Mutating a minibinder against a polymerase beta nucleotidyltransferase domain

The target is a polymerase beta nucleotidyltransferase domain-containing protein from unclassified Candidatus Peregrinibacteria. The sequence used may be one domain of it.

Target sequence: MSISTRNSKIQAHVGGLSKEEISKMEGIFHRFEELESVILFGSRAMGNFKRGSDVDLVLVGTLVTEDTMFQVHHALEEETLLPYFFDIVAFEKIGSSDLLKHIDEHGKLIYQQ

The binder is a 77-residue minibinder with this starting sequence: MSEEERELEEMERENIKAGAKNLVFFRKQGVPQSAIVSMMRKKLYIFFGEDYPEERIERMLERAVERAREAERAAAQ

Structure prediction before any mutation:
């Protein structure tokens, strides 16, 4: 396994998100069996985020659908009452090599089924 | 301007950008704009505090809608 597998440990606190905030998000993710894992990416994963930065999440799972993405996104925005907007992408639909490289290099695992 | 004012303006700009992306996403899913804006207003008050000036909240919402429409128009070309 490459050095990137060391980033596969679940992060309970990362990117300016507290343990409690991540726990609230995990309560949402747990409801979706098709989610194999969720990875934080973007500025929060790199550590150069601003206080108003959104939370960028990759949903990993071969059974993740557009409805999965909508329902997860909606629940994060409406049910957690967290002071962040969320940006959701499906790992299996990423076509950008730059985005894939970024996730590989900086992604932080925050949930695994 | 003070450091606090600069930080608030930066946070407003970031929330406008993130809110615009949410608008584009949820509008594509068929959610009415009024429902999306209502959700966004609640989030902004949670972020900035319930005492934050209403005029600034509404300006951020207006700017997010404008930004989302610009993005949607660009994508349609």
């Amino acid at each position: 396994m490459s050095i990137s597998t060391r980033n596969s440990k679940i992060q309970a606190h990362v990117g300016g998100l507290s343990k409690e905030e991540i726990s609230k998000m995990e309560g949402i993710f747990h409801r979706f069996e098709e989610l194999e894992s969720v990875i934080l990416f973007g500025s929060r994963a790199m550590g150069n985020f601003k206080r108003g930065s959104d939370v960028d999440l990759v949903l990993v799972g071969t059974l993740v659908t557009e409805d999965t993405m909508f329902q997860v996104h909606h629940a994060l925005e409406e049910e957690t009452l967290l002071p962040y907007f969320f940006d959701i992408v499906a790992f299996e639909k990423i076509g950008s090599s730059d985005l894939l490289k970024h996730i590989d290099e900086h992604g932080k695992l925050i949930y695994q089924q | 301007m003070s450091e606090e004012e600069r930080e608030l303006e930066e946070m407003e700009r970031e929330n406008i950008k993130a809110g615009a992306k949410n608008l584009v996403f949820f509008r594509k899913q068929g959610v009415p704009q009024s429902a999306i804006v209502s959700m966004m207003r609640k989030k902004l008050y949670i972020f900035f505090g319930e005492d934050y000036p209403e005029e600034r909240i509404e300006r951020m919402l207006e700017r997010a809608v404008e930004r989302a429409r610009e993005a949607e128009r660009a994508a349609a070309q």

The site spans a target helix bearing Phe70, His73 and Glu77, a loop from Leu81 to Phe85, and a charged loop from Lys50 to Asp54. The binder meets it mainly with its first two helices. All structures and outcomes here are computed, and none is measured.

The first mutant is E7W/I46M. Binder Glu7 forms a salt bridge with target Arg51, and Ile46 packs on target Leu81 and Pro83. Following these mutations, predicted binding is sharply reduced. No reliable complex emerges, and either mutation could be responsible.

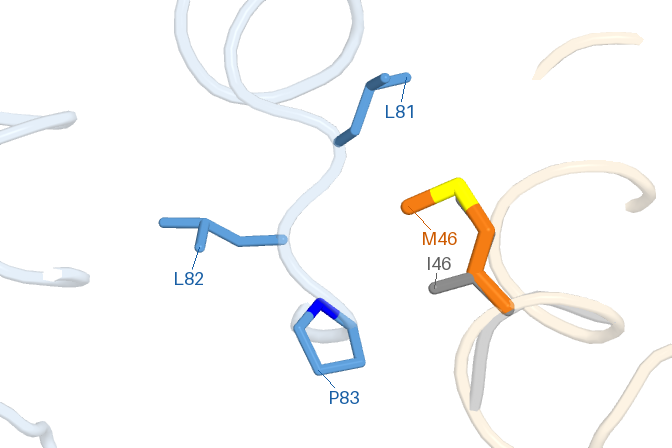
I46M overlaid on the earlier pose near target Leu81 and Pro83, with the old side chain gray, the new one orange and target residues blue. These views use one predicted model apiece and draw its polar contacts as dashes; the text goes by what most predictions agree on, which may be fewer bonds.

M40E changes a methionine on the second helix that rests against target Phe85. With it introduced, predicted affinity falls steeply. The binder's placement becomes uncertain, plausibly because a charged carboxylate is costly to bury beside an aromatic ring.

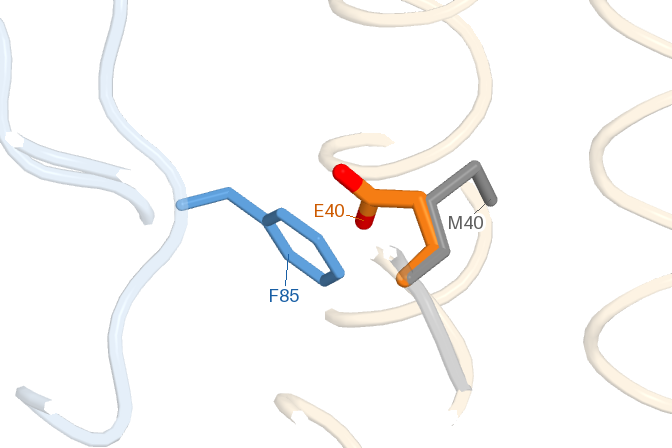
M40E overlaid on the earlier pose beside target Phe85.

E7F/F26L alters the partner of target Arg51 along with binder Phe26, which lies on target Phe70, His73, His74 and Glu77. Applied to the starting design, the pair strongly disfavors modelled binding. With no dependable pose, the two effects cannot be separated.

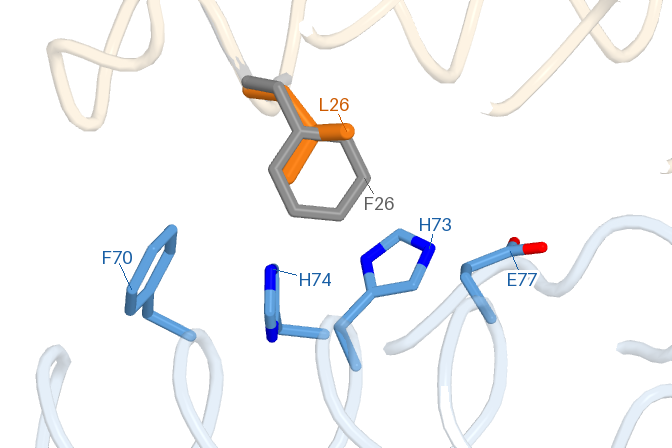
F26L overlaid on the earlier pose by target Phe70, His73, His74 and Glu77.

L44I swaps a leucine touching target Phe85 for its isomer. Following this mutation, predicted binding is reduced. Ile44 makes no stable target contact and binder Asn22 also leaves Phe85, although Lys43 gains packing on target Tyr84. Branching closer to the backbone probably leaves isoleucine unable to reach the ring as leucine does.

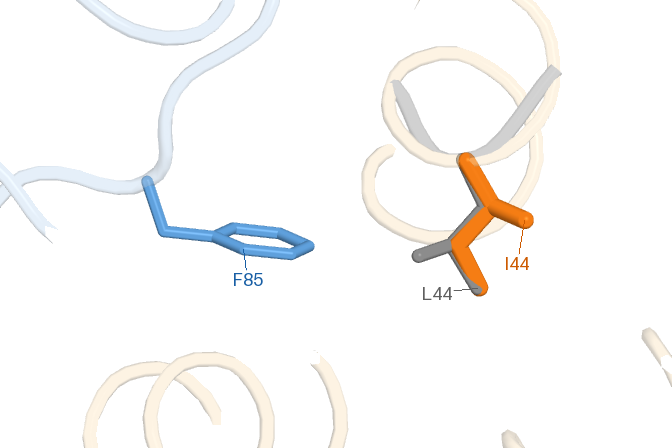
L44I beside target Phe85.

N15S/F25S changes two residues on the first helix: Asn15 contacts target Phe85, and Phe25 contacts target Phe70 and His73. With both serines introduced, computed affinity drops heavily. No trustworthy pose remains. Losing the large ring is a likely cause, but Ser15 may contribute.

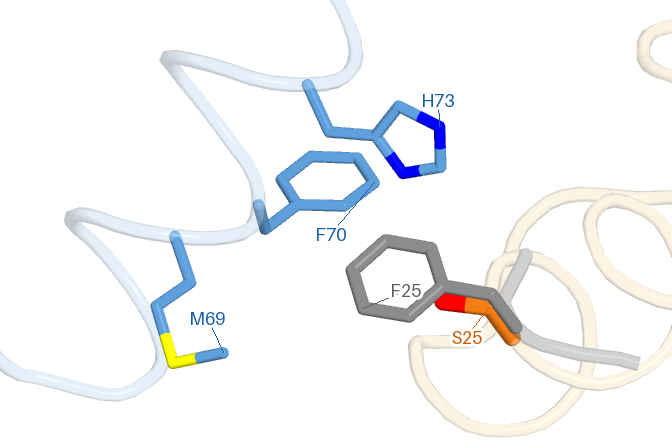
F25S near target Met69, Phe70 and His73.

I46N replaces the isoleucine lying on target Leu81 and Pro83. Applied alone, it strongly disfavors predicted binding. The complex is no longer modelled with confidence, presumably because those nonpolar side chains offer an amide no hydrogen bonds.

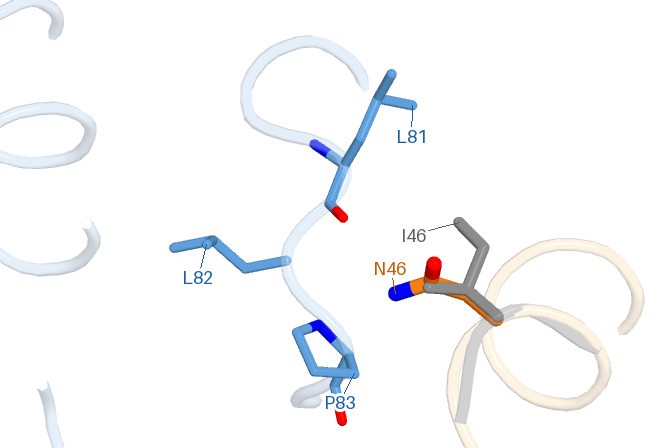
I46N overlaid on the earlier pose by target Leu81, Leu82 and Pro83.

Q29F changes a glutamine at the end of the first helix that touches target Phe70. Following this mutation, predicted binding is enhanced. Phe29 packs on target Glu66 as well as Phe70, and binder Phe25 now reaches target Met69. The added ring seems to extend the nonpolar cluster along the target helix. This mutant becomes the best design so far.

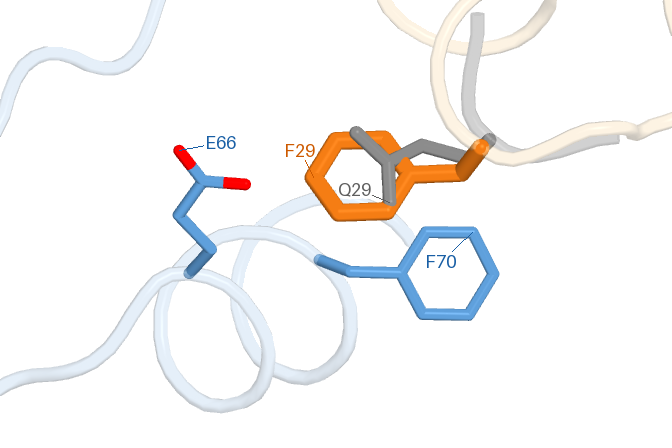
Q29F with target Glu66 and Phe70.

A18V/L44M changes binder Ala18, which sits against target Asp54 and Phe85, and Leu44, another neighbor of that ring. With the pair introduced, expected affinity falls far below that of the best design so far. No reliable pose is found. Valine may crowd a tight spot, though methionine could also be at fault.

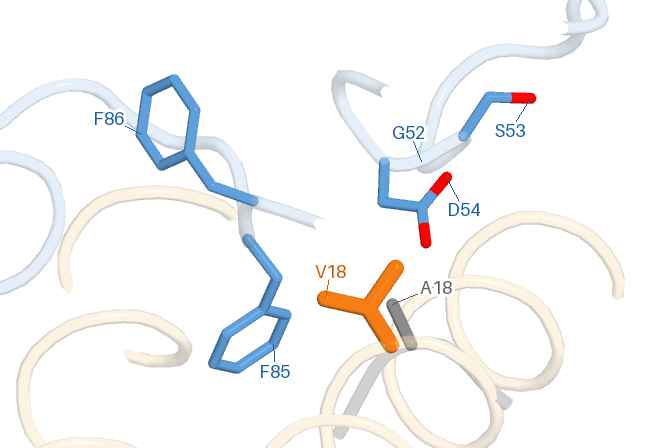
A18V overlaid on the earlier pose near target Asp54 and Phe85.

K28R/K42R changes two binder lysines: Lys28 has no lasting target contact, and Lys42 only grazes target Leu81. Applied to the best design so far, the pair favors predicted binding. Arg42 forms a salt bridge with target Glu78, Arg28 merely brushes target Glu66, and binder Lys43 adds packing on target Glu77, Pro83 and Tyr84. The new bridge is a plausible explanation, though neither mutation is tested alone. Both are carried forward.

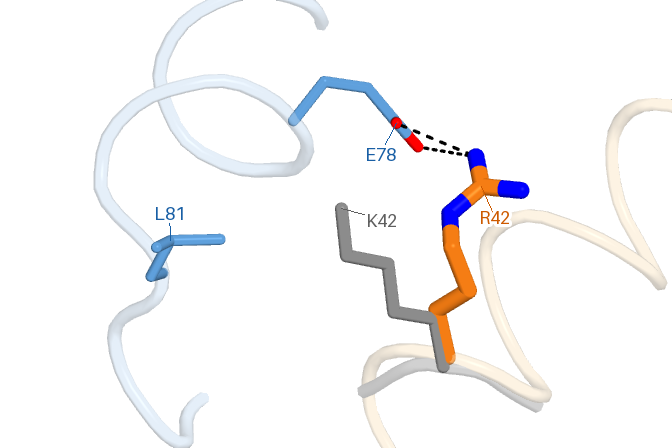
K42R with target Glu78 and Leu81.

F26N/M40A trims two large binder residues, Phe26 on target Phe70, His73, His74 and Glu77, and Met40 on target Phe85. Following these mutations, modelled binding is enhanced. Ala40 still touches Phe85, while Asn26 only skims Phe70 and His73. Binder Asn22 gains contact with Phe85 but loses its hydrogen bond to Glu77, Asn15 leaves Phe85, and Glu14 loses a salt bridge to target Lys50. These contacts do not explain the gain. Both mutations stay in the best design so far.

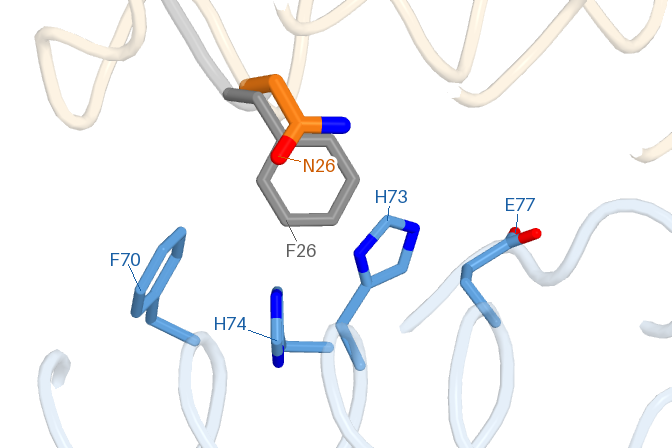
F26N near target Phe70, His73, His74 and Glu77.

R42A removes the binder arginine paired with target Glu78. With it introduced, predicted affinity falls sharply. The pose becomes unreliable, suggesting that a long, positive side chain matters beside this acidic stretch.

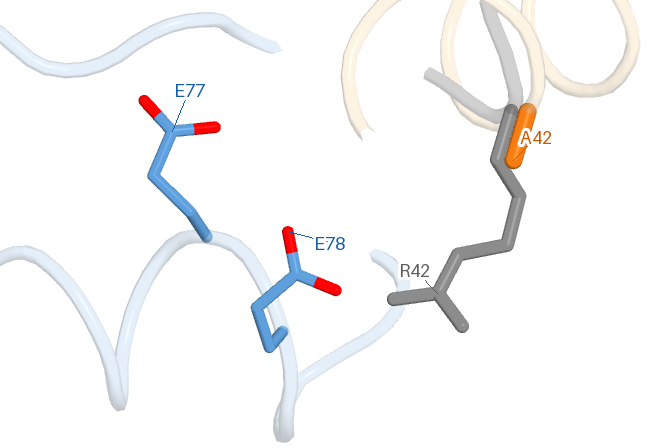
R42A overlaid on the earlier pose by target Glu77 and Glu78.

F25L/A40G changes binder Phe25, now on target Met69, Phe70 and His73, and Ala40, on target Phe85. Applied to the best design so far, the pair strongly disfavors computed binding. No convincing complex results. Leucine lacks the flat ring, and glycine removes a methyl group and tends to weaken helices, so either could matter.

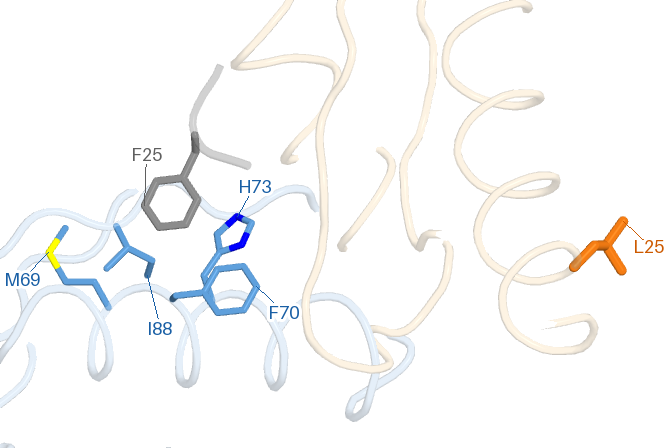
F25L overlaid on the earlier pose by target Met69, Phe70, His73 and Ile88.

F25E alone replaces the ring that contacts target Met69, Phe70 and His73. Following this mutation, predicted binding is greatly reduced. The binder has no well-defined placement. A negative charge probably suits this largely nonpolar patch poorly, especially with target Asp87 nearby.

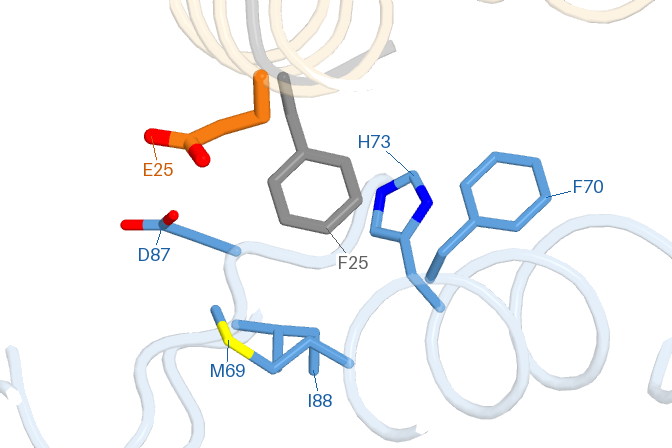
F25E overlaid on the earlier pose near target Met69, Phe70, His73 and Asp87.

K43R changes a binder lysine that forms a salt bridge with target Glu77, hydrogen bonds to the backbone of Glu77, Leu82 and Tyr84, and packs on Glu77, Pro83, Tyr84 and Phe85. With arginine introduced, expected affinity drops steeply. No dependable pose survives, although the charge is kept. The site likely fits lysine's compact ammonium group better than a broad guanidinium.

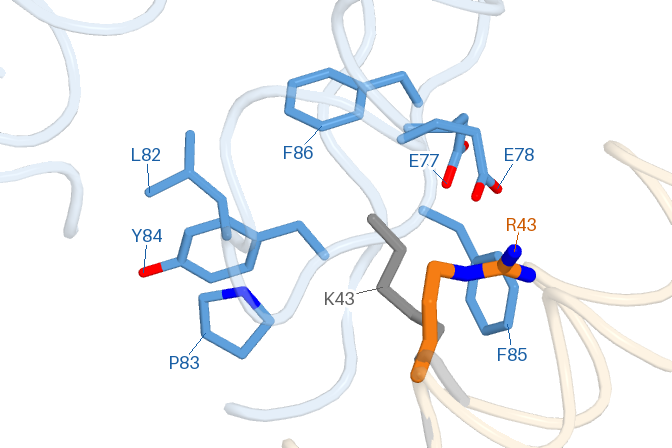
K43R overlaid on the earlier pose among target Glu77, Leu82, Pro83, Tyr84 and Phe85.

E10A/M11V changes binder Glu10, which packs and forms a salt bridge with target Lys50, and Met11, which rests on target Arg51. Applied to the best design so far, the pair is roughly neutral for predicted binding. Ala10 loses contact, Val11 stays on Arg51, and binder Glu7 loses its bridge to Arg51. Binder Glu14 takes over the Lys50 bridge and Phe25 gains target Ile88, which may compensate. Neither mutation is kept.

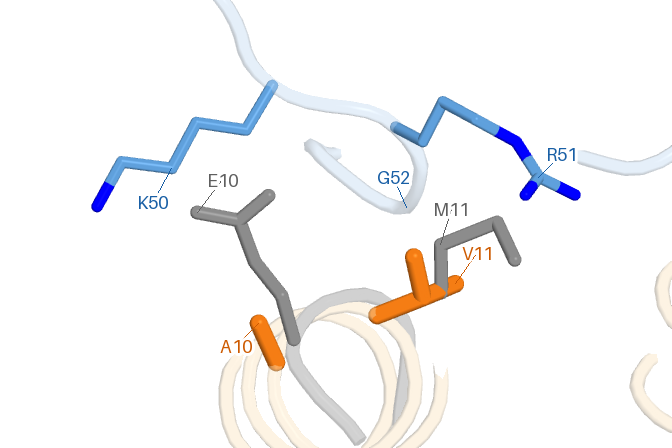
M11V and E10A by target Lys50, Arg51 and Gly52.

F25M/M39N changes binder Phe25, on target Met69, Phe70 and His73, and Met39, on target Glu78. Following these mutations, modelled binding is much reduced. Met25 keeps His73 but trades Met69 and Phe70 for Asp87 and Ile88. Asn39 stays on Glu78 and hydrogen bonds to Glu77, as binder Asn22 now does. Binder Phe29 shifts from Glu66 toward Met69 and His73, Val31 leaves Phe70, and Lys43 leaves Pro83. The new hydrogen bonds apparently cannot offset the disturbed packing, though neither mutation can be singled out.

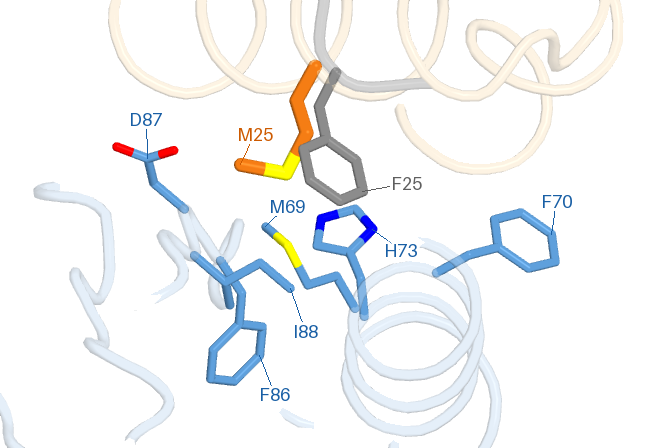
F25M with target Met69, Phe70, His73, Asp87 and Ile88.

G19I/K43G changes binder Gly19, in faint contact with target Phe85, and Lys43, held between target Glu77 and the Leu82 to Phe85 loop. With both introduced, predicted affinity falls drastically. No reliable complex forms in the model. Glycine can make none of lysine's side-chain bonds, and isoleucine may add crowding.

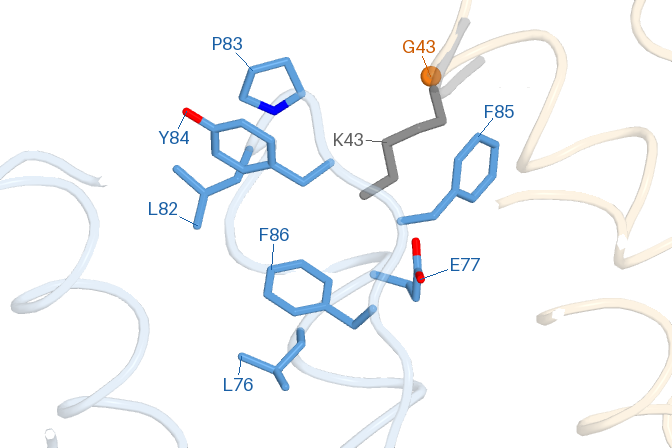
K43G overlaid on the earlier pose near target Glu77, Leu82, Tyr84 and Phe85.

K43E reverses the charge of the lysine bound to target Glu77 and the loop backbone. Applied to the best design so far, it strongly disfavors computed binding. The pose is again uncertain. Glutamate would be expected to repel Glu77 and cannot donate hydrogen bonds to backbone carbonyls.

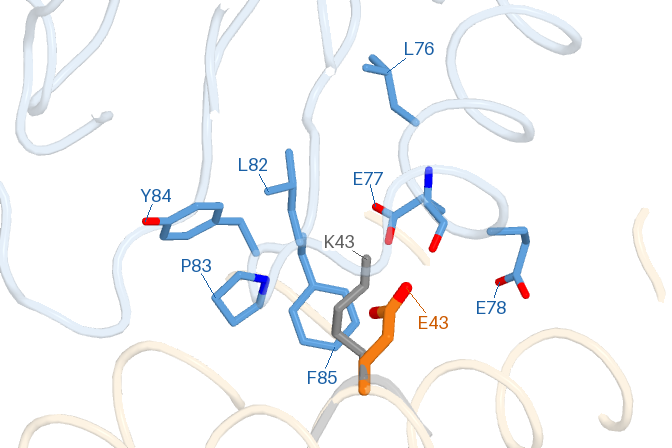
K43E overlaid on the earlier pose near target Glu77, Glu78, Leu82 and Tyr84.

The best design overall is F26N/K28R/Q29F/M40A/K42R. It is predicted to bind far better than the starting design, with a confidently modelled interface.

Final sequence: MSEEERELEEMERENIKAGAKNLVFNRRFGVPQSAIVSMARRKLYIFFGEDYPEERIERMLERAVERAREAERAAAQ

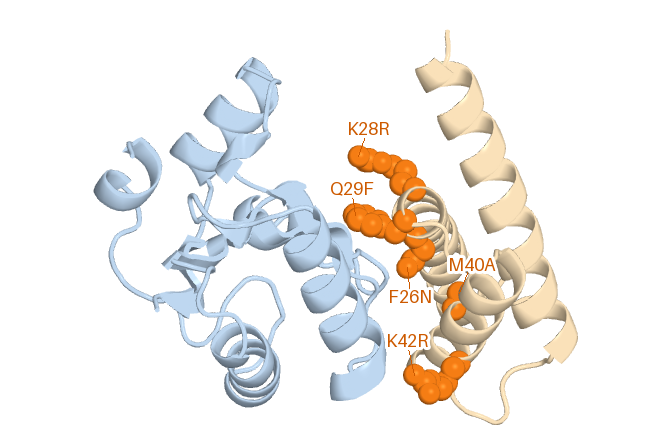
The final complex, with the target pale blue, the binder pale orange and side chains that differ from the start as orange spheres.

The predictions favor a binder with lysine at position 43, reaching target Glu77 and the backbone of the neighboring loop, and arginine at 42, facing target Glu78. They favor phenylalanines at 25 and 29 around target Phe70, and nonpolar isoleucine at 46 against target Leu81 and Pro83. Target Phe85 is well served by leucine at 44 and alanines at 18 and 40, although the evidence for the alanines comes from paired mutations. Binder Lys21 bridges target Asp54, Asp56 and Asp87, but is never varied. Positions 10 and 11 appear tolerant, and position 26 need not be aromatic when 40 is alanine.

The predictions argue against glutamate at binder positions 25, 40 or 43, arginine at 43, alanine at 42, isoleucine at 44 and asparagine at 46. At 43 and 44, even a close chemical relative lowers predicted binding, so shape seems to count there as well as charge or hydrophobicity.